# Side-chain substitutions in a minibinder against a predicted xylanase/chitin deacetylase

The target is a predicted xylanase/chitin deacetylase from Campylobacterota.

Target sequence: MFRKLLLRSSLFFALSLFGDAHIFVYHRFDDPRYPATNTSLEQLKKDFTYLKEHHYKVIPLQQLVDALKNREKIDDKWVVLTIDDGYKSFLKALPLFRKFKYPFTIFIATKPIENRYGDFLHWEDLRLIKRFGEIGLHSHAHPHLVNLSNDQIQKDTQQALQLFQKHLSMQPKSYAYPYGEYDERVKKIIKSFGFSAICNQNIGAISKTSDVYDLDRIALVGKSNIAKQLRIQHLNAQWLAPIHYPRTGILENVKIKVSPQYTTGWLYVTDYGWKRVKIKNGIVNEYLGYKLKRDRVRVIIKVKHSKINTKILVRSRDGTE

Starting binder sequence: MLTKEDRALLVFFAFLDDEEMDSDDDPFIFNFIFKHGLESAEEYEELKKSPEYKKGLAEFRAQ

The predicted pose of the binder on its target:
Amino acid sequence: MFRKLLLRSSLFFALSLFGDAHIFVYHRFDDPRYPATNTSLEQLKKDFTYLKEHHYKVIPLQQLVDALKNREKIDDKWVVLTIDDGYKSFLKALPLFRKFKYPFTIFIATKPIENRYGDFLHWEDLRLIKRFGEIGLHSHAHPHLVNLSNDQIQKDTQQALQLFQKHLSMQPKSYAYPYGEYDERVKKIIKSFGFSAICNQNIGAISKTSDVYDLDRIALVGKSNIAKQLRIQHLNAQWLAPIHYPRTGILENVKIKVSPQYTTGWLYVTDYGWKRVKIKNGIVNEYLGYKLKRDRVRVIIKVKHSKINTKILVRSRDGTE
Amino acid sequence: MLTKEDRALLVFFAFLDDEEMDSDDDPFIFNFIFKHGLESAEEYEELKKSPEYKKGLAEFRAQ
Repeated sequence: MFRKLLLRSSLFFALSLFGDAHIFVYHRFDDPRYPATNTSLEQLKKDFTYLKEHHYKVIPLQQLVDALKNREKIDDKWVVLTIDDGYKSFLKALPLFRKFKYPFTIFIATKPIENRYGDFLHWEDLRLIKRFGEIGLHSHAHPHLVNLSNDQIQKDTQQALQLFQKHLSMQPKSYAYPYGEYDERVKKIIKSFGFSAICNQNIGAISKTSDVYDLDRIALVGKSNIAKQLRIQHLNAQWLAPIHYPRTGILENVKIKVSPQYTTGWLYVTDYGWKRVKIKNGIVNEYLGYKLKRDRVRVIIKVKHSKINTKILVRSRDGTE
Repeated sequence: MLTKEDRALLVFFAFLDDEEMDSDDDPFIFNFIFKHGLESAEEYEELKKSPEYKKGLAEFRAQ
């Protein structure tokens, strides 16, 4: 086994320059009222046709998660398809998922479904849908979690789990953060509920070093080109500073550990923009002294070959500050 | 819901082809995508041909 793997590793280096898996997220389908979250059925068919013709394997989220937990090889042809929010328009797309035999995970916010809001799926629809894909949790009220107290986050999640049990006779295995917004406090609380996987909305790919409790996803909307988005690769990175949104509102140093093979890269900060950085012995250590203008900030490190890693910084307004 | 920033980042990363890498232009490219609210790599490729893009890029590189 290892000797055969080493032989394939040499050939693999020549062939696997683009060697990561990908999780995509859709929201609405064939609903031009909301172009910011919409994918036409024509575009969805183009996406699926591309995946089929280029020999990608669309797998369940839980299969990718199991491979990560077991430290198994991550196949660079693996694609996971997810859908957020629980909009009724998913019913328009379901026949295409079924035609291609593509598994999916739909993350639902339970409050609009329980209250039967007009644009959302009903529990009856979800009983049908669960025969063909995973139903995951996208909170109860779709709140900005960082603005809730610990108790409020726990109550939101507990209420959603009660509704899953009541209407679906199941517990969700996976969670996706509403708005893709979280900090270490929110992550700890959501993780304590025992989900097998937690997804964010930070742009990135999935490698063997990815955290199953912090899975990056690439949004597909409008005329997005799935072929080009499949080129995004994972940069293994350890974020040393900042860990949290700075209390002063001033982003001083950004410090990141990456592979020592890289000597230059690019650092992005929301509103600040892109800056070329030097990488010395695998360390990015960049002073910015930048007064942040927003409560939600992305910090991205990029190196060659489309390798990126994204950190989100969200200011907490939970009443403790 | 995706912000204008998120859309611009998605378009920007779609452009990052190793065969076309000129990372010194990245600040201009991203700002052009963001300023014009571009939603796809195809829109970006068409606007690269425009006089506005060519003039702007030349001015950026001269700095």

All structures, and all judgements of stronger, weaker or unchanged binding, are computed rather than measured.

## 1. Leucine in place of Ala14

Leucine in place of Ala14, in the binder's first helix, is predicted to weaken binding. Alanine rests against the target's Lys228, and leucine also reaches Asn225 and Gln229. However, the binder's Arg7 and Leu10 lose hydrogen bonds to the target's Ala36 and Gln229, respectively, suggesting that the added bulk displaces the helix. The starting design remains the incumbent, the best design so far.

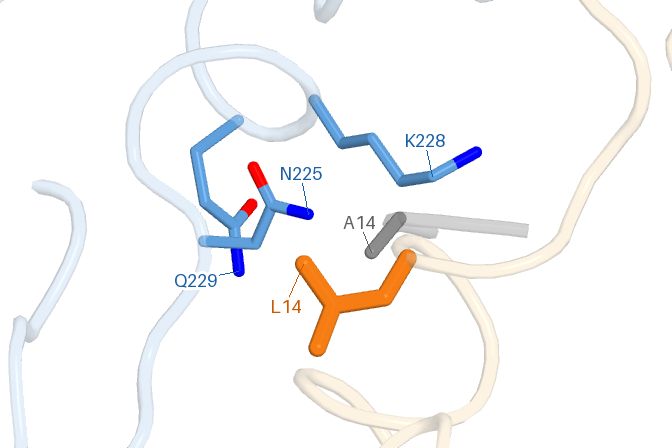
Leucine (orange) in place of Ala14 (gray), with the target's Asn225, Lys228 and Gln229 in blue. Throughout, dashed lines are the polar contacts of just the one model drawn; the discussion ignores those that don't recur across predictions.

## 2. Isoleucine in place of Ser23

With isoleucine in place of Ser23, in a binder loop, predicted binding weakens sharply. Serine only grazes the target's Trp266 and Arg276. The mutant cannot be placed reliably on the target, so its contacts are unknown, but a branched hydrophobic side chain may suit this acidic loop poorly.

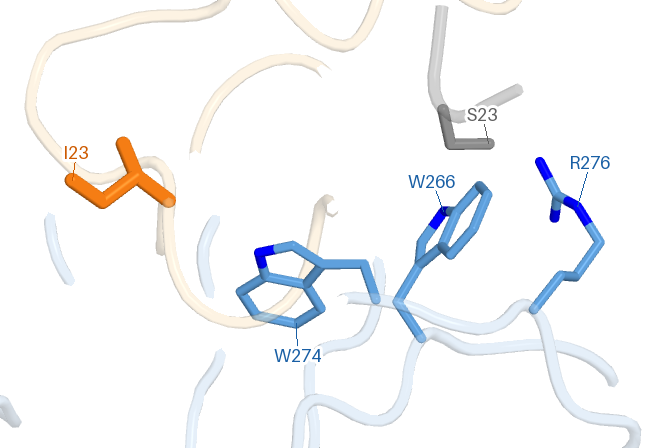
Isoleucine in place of Ser23, laid onto the incumbent's pose near the target's Trp266, Trp274 and Arg276.

## 3. Aspartate in place of Glu5

Aspartate in place of the binder's Glu5, in helix 1, is expected to weaken binding. Glutamate lies against the target's Tyr268 and Thr270 and hydrogen-bonds to both. Aspartate gives up the Thr270 bond and the Tyr268 packing, while gaining a salt bridge to the target's Arg294 and a bond to the backbone of Asp271. Its shorter reach and its closeness to the like charge of Asp271 probably outweigh those gains.

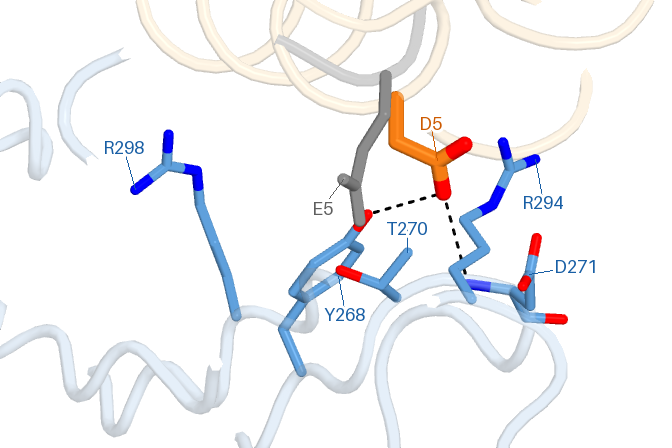
Aspartate in place of Glu5, beside the target's Tyr268, Thr270, Asp271 and Arg294.

## 4. Aspartate in place of Ser23

Aspartate in place of the binder's loop residue Ser23 leaves predicted binding about the same, and serine is retained. Where serine makes only glancing contact, aspartate forms salt bridges with the target's Arg276 and Lys302, and both touches and hydrogen-bonds to Trp266. The cost of stripping water from these charges may cancel the benefit.

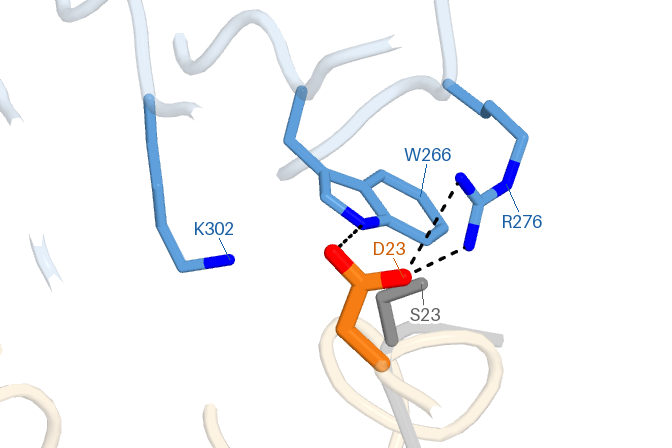
Aspartate in place of Ser23, with the target's Trp266, Arg276 and Lys302.

## 5. Lysine in place of Glu5

The mutant with lysine in place of Glu5, in helix 1, is predicted to bind far more weakly. No dependable bound arrangement emerges. Lysine plausibly fails to reproduce glutamate's hydrogen bonds to the target's Tyr268 and Thr270, and would bring positive charge near Arg294 and Arg298.

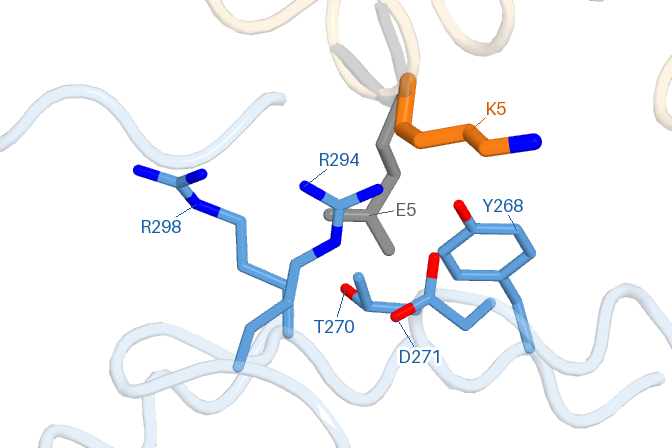
Lysine in place of Glu5, with the target's Tyr268, Thr270, Arg294 and Arg298.

## 6. Leucine in place of Asp26

Leucine in place of Asp26, in the binder's third helix, is predicted to strengthen binding, and this mutant becomes the incumbent. Aspartate sits against the target's Trp266 and pairs with Lys302. Leucine keeps only the tryptophan contact, where a medium-sized nonpolar side chain is probably a better match for the indole ring.

The target's Lys302 loses contact with the binder's Leu16 but finds new partners in Asp22, through a salt bridge, and in the backbone of Met21. Asp22 also gains a hydrogen bond to the backbone of the target's His305, so this rearrangement may contribute.

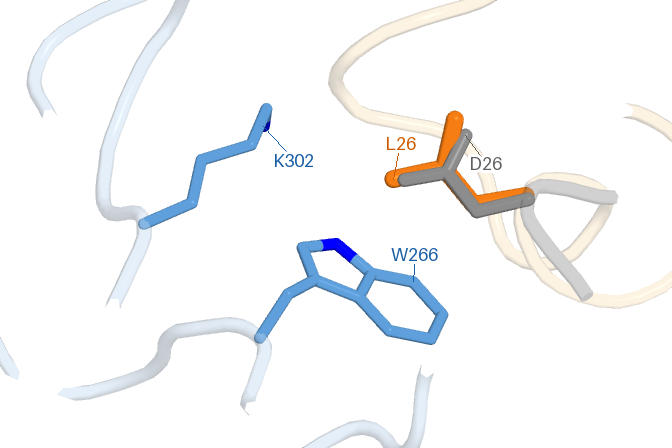
Leucine in place of Asp26, next to the target's Trp266 and Lys302.

## 7. Tyrosine in place of Leu9

Tyrosine in place of Leu9, in helix 1 of the new incumbent, greatly weakens modelled binding. Leucine nestles against the target's Tyr268 and Ile300. Tyrosine instead meets Ile203, Arg298 and Ile300 and hydrogen-bonds to Arg298, while the binder's Glu5 stops packing against Tyr268. The long, polar-tipped ring seems to disturb a site better fitted to leucine.

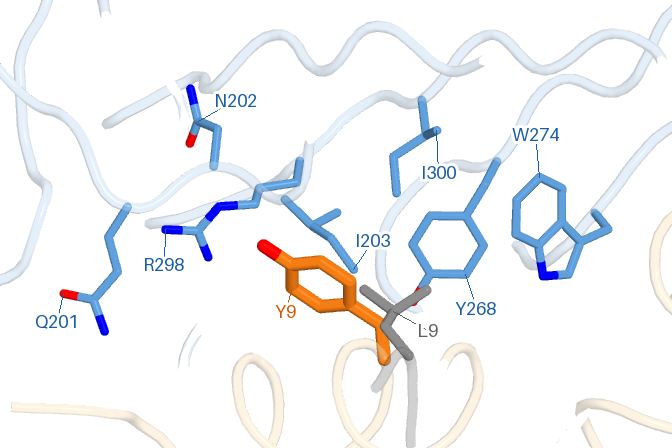
Tyrosine in place of Leu9, among the target's Ile203, Tyr268, Trp274, Arg298 and Ile300.

## 8. Tryptophan in place of Phe12

Also in the binder's first helix, tryptophan in place of Phe12 is predicted to weaken binding severely. Either ring leans on the target's Trp274, so the contacts do not explain the loss. The larger indole may be harder to accommodate.

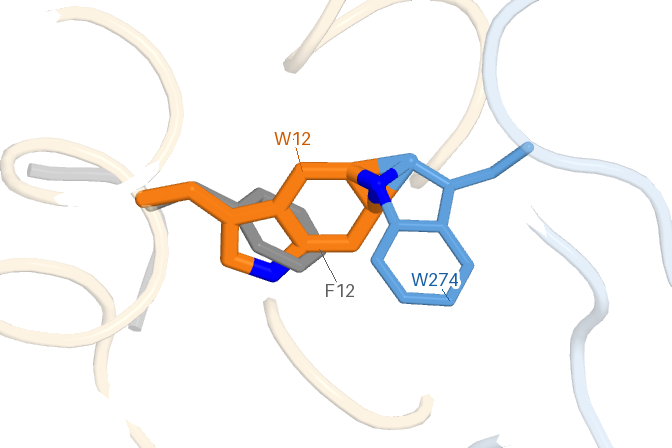
Tryptophan in place of Phe12, beside the target's Trp274.

## 9. Phenylalanine in place of Leu9

Phenylalanine in place of Leu9, in binder helix 1, is computed to weaken binding. The ring keeps leucine's contacts with the target's Tyr268 and Ile300 and adds Trp274 and Arg298. Meanwhile, the binder's Leu10 parts from the target's Ile203, and its Phe13 from Trp274. As with tyrosine, an aromatic ring here appears to gain contacts at its neighbours' expense, although the penalty is smaller.

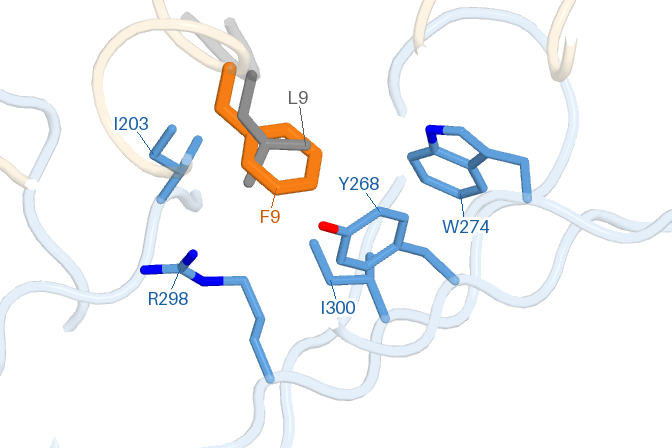
Phenylalanine in place of Leu9, among the target's Ile203, Tyr268, Trp274, Arg298 and Ile300.

## 10. Alanine in place of Phe15

With alanine in place of Phe15, in binder helix 1, binding is predicted to strengthen. This mutant, which also carries Leu26, becomes the incumbent. Neither side chain touches the target steadily, so contacts cannot account for the gain. Alanine's preference for helices, or the removal of an unneeded bulky group, might help the binder hold its bound shape.

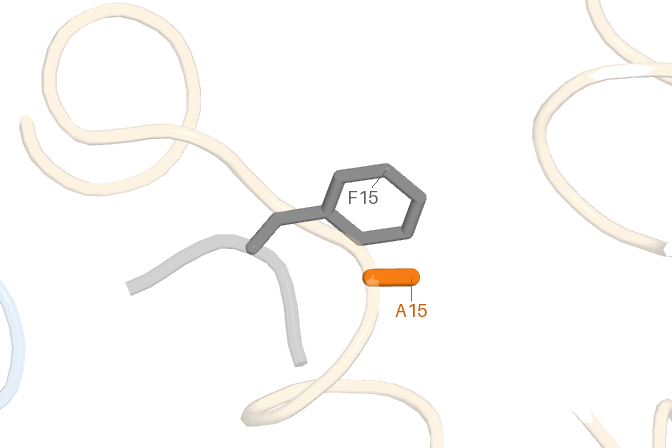
Alanine in place of Phe15, with no target residue near enough to draw.

## 11. Leucine in place of Phe13

Leucine in place of Phe13, in the binder's first helix, is predicted to weaken binding greatly. Phenylalanine occupies a hydrophobic patch formed by the target's Ile203, Ile232, Trp274 and Ile308. The mutant yields no trustworthy model of the complex, which suggests that leucine lacks the size and flat face needed to span this patch.

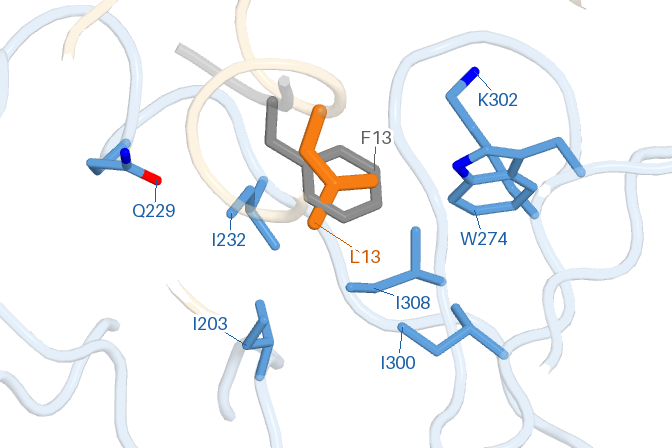
Leucine in place of Phe13, with target residues including Ile203, Ile232, Trp274 and Ile308.

## 12. Aspartate in place of Met21

Aspartate in place of Met21, in binder helix 2, is expected to preserve binding, and the incumbent stands. Methionine contacts the target's Lys302 and His305. Aspartate keeps the backbone hydrogen bond to Lys302 and adds a salt bridge to it, along with hydrogen bonds to His305 and Ser306. The binder's Asp22, however, loses its own links to Lys302 and the His305 backbone, so one acid seems largely to take over from another.

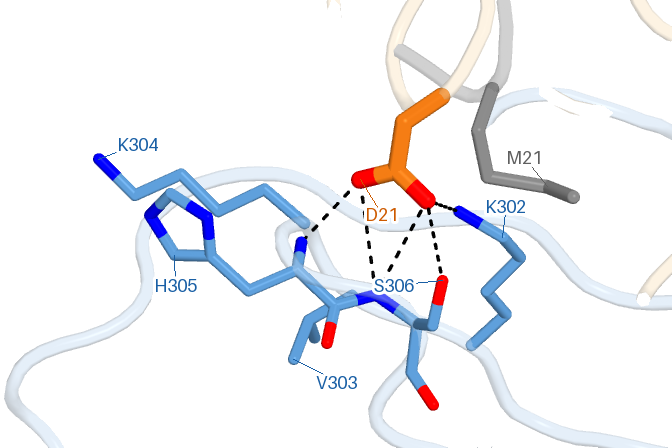
Aspartate in place of Met21, along the target's segment from Lys302 to Ser306.

## 13. Alanine in place of Lys55

Alanine in place of Lys55, in the binder's fifth helix, makes no appreciable difference to predicted binding and is not carried forward. Neither residue has lasting contact with the target, which fits the neutral result.

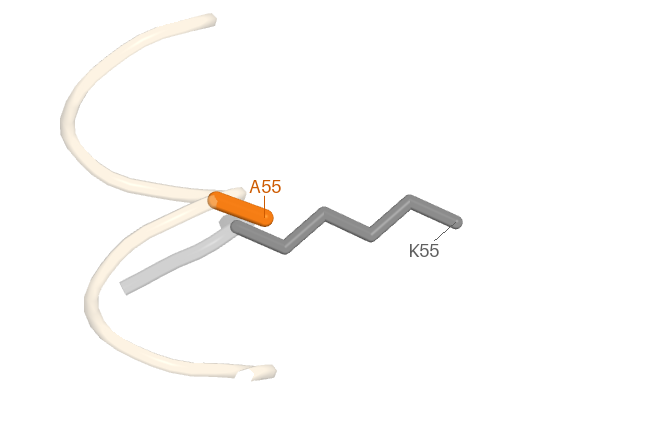
Alanine in place of Lys55, with no target residue within drawing range.

## 14. Isoleucine in place of Phe34

With isoleucine in place of Phe34, in binder helix 3, modelled binding is essentially unchanged, so phenylalanine stays. Neither side chain engages the target consistently. Unlike at position 15, removing a ring outside the interface brings no evident benefit.

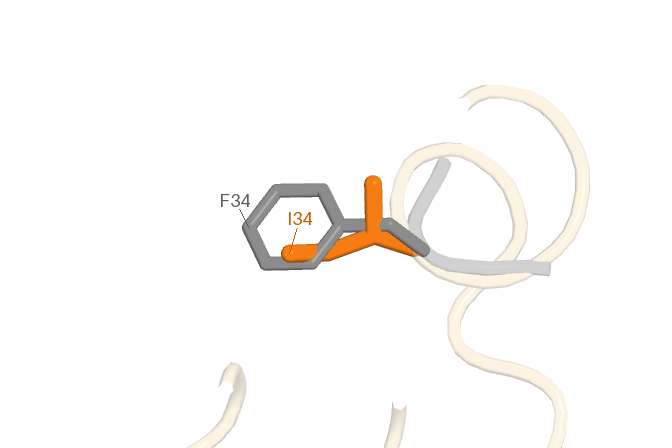
Isoleucine in place of Phe34, with no target residue close enough to show.

## 15. Isoleucine in place of Leu10

The mutant with isoleucine in place of Leu10, in helix 1, is predicted to bind about as well as the incumbent, which is kept. Isoleucine retains leucine's contact with the target's Ala219 and its backbone hydrogen bond to Gln229, but no longer reaches Ile203. That contact alone appears dispensable.

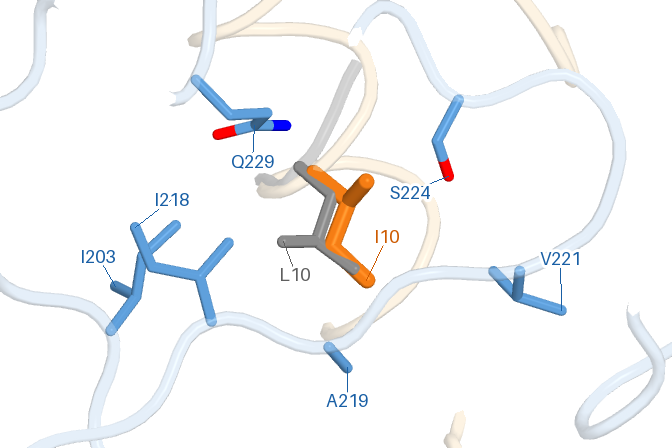
Isoleucine in place of Leu10, near the target's Ile203, Ala219, Val221 and Gln229.

## 16. Tryptophan in place of Leu26

Tryptophan in place of Leu26, in binder helix 3, is predicted to weaken binding sharply. Leucine touches the target's Trp266, whereas tryptophan extends to Trp274 and Lys302 as well. The binder's Met21 loses its packing against the target's His305, and Asp22 its hydrogen bonds to that residue. The large ring probably crowds the adjoining polar network.

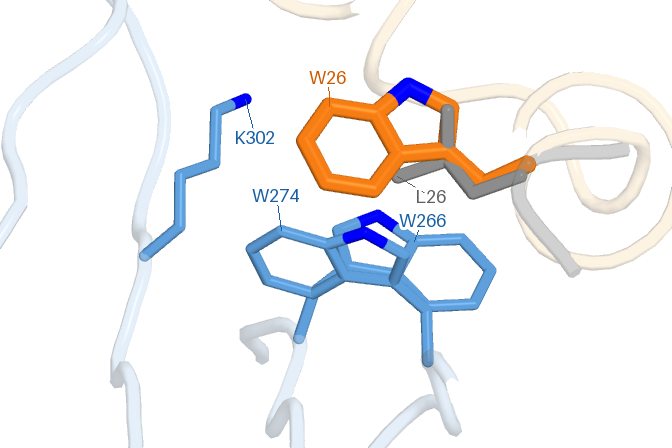
Tryptophan in place of Leu26, with the target's Trp266, Trp274 and Lys302.

## The final design and the target's preferences

The best design carries leucine in place of Asp26 and alanine in place of Phe15, and is predicted to bind far more strongly than the starting design.

Final binder sequence: MLTKEDRALLVFFAALDDEEMDSDDLPFIFNFIFKHGLESAEEYEELKKSPEYKKGLAEFRAQ

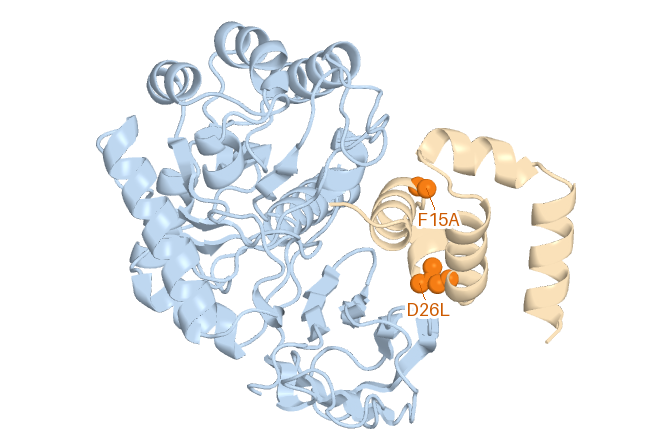
The whole final complex, with the target in pale blue, the binder in pale orange and the substituted side chains Ala15 and Leu26 as orange spheres.

In the confidently modelled final interface, helix 1 supplies the hydrophobic core. The binder's Leu9, Leu10, Phe12 and Phe13 cover a target surface that includes Ile203, Ala219, Tyr268, Trp274 and Ile300. The predictions favor leucine at position 9, leucine or isoleucine at 10, phenylalanine at 12 and 13, and alanine at 14 and 15. From helix 3, Leu26, Pro27 and Phe30 cover the target's Trp266, Trp274 and Tyr268, with a medium-sized aliphatic side chain preferred at 26.

Around this core, the models pair binder acids with polar and basic target residues: Glu5 with Tyr268 and Thr270, Asp6 with Arg296 and Arg298, Asp22 with Lys302 and His305, and Asp24 with Arg276. Of these acids only Glu5 is varied, and both its length and its charge appear to matter. Further acids at 21 or 23 bring no predicted gain.

The predictions argue against aromatic rings at binder position 9, tryptophan at 12 or 26, leucine at 13 or 14, isoleucine at 23, and aspartate or lysine at 5. Overall, they favor side chains that fill their own site while leaving their neighbours' contacts intact.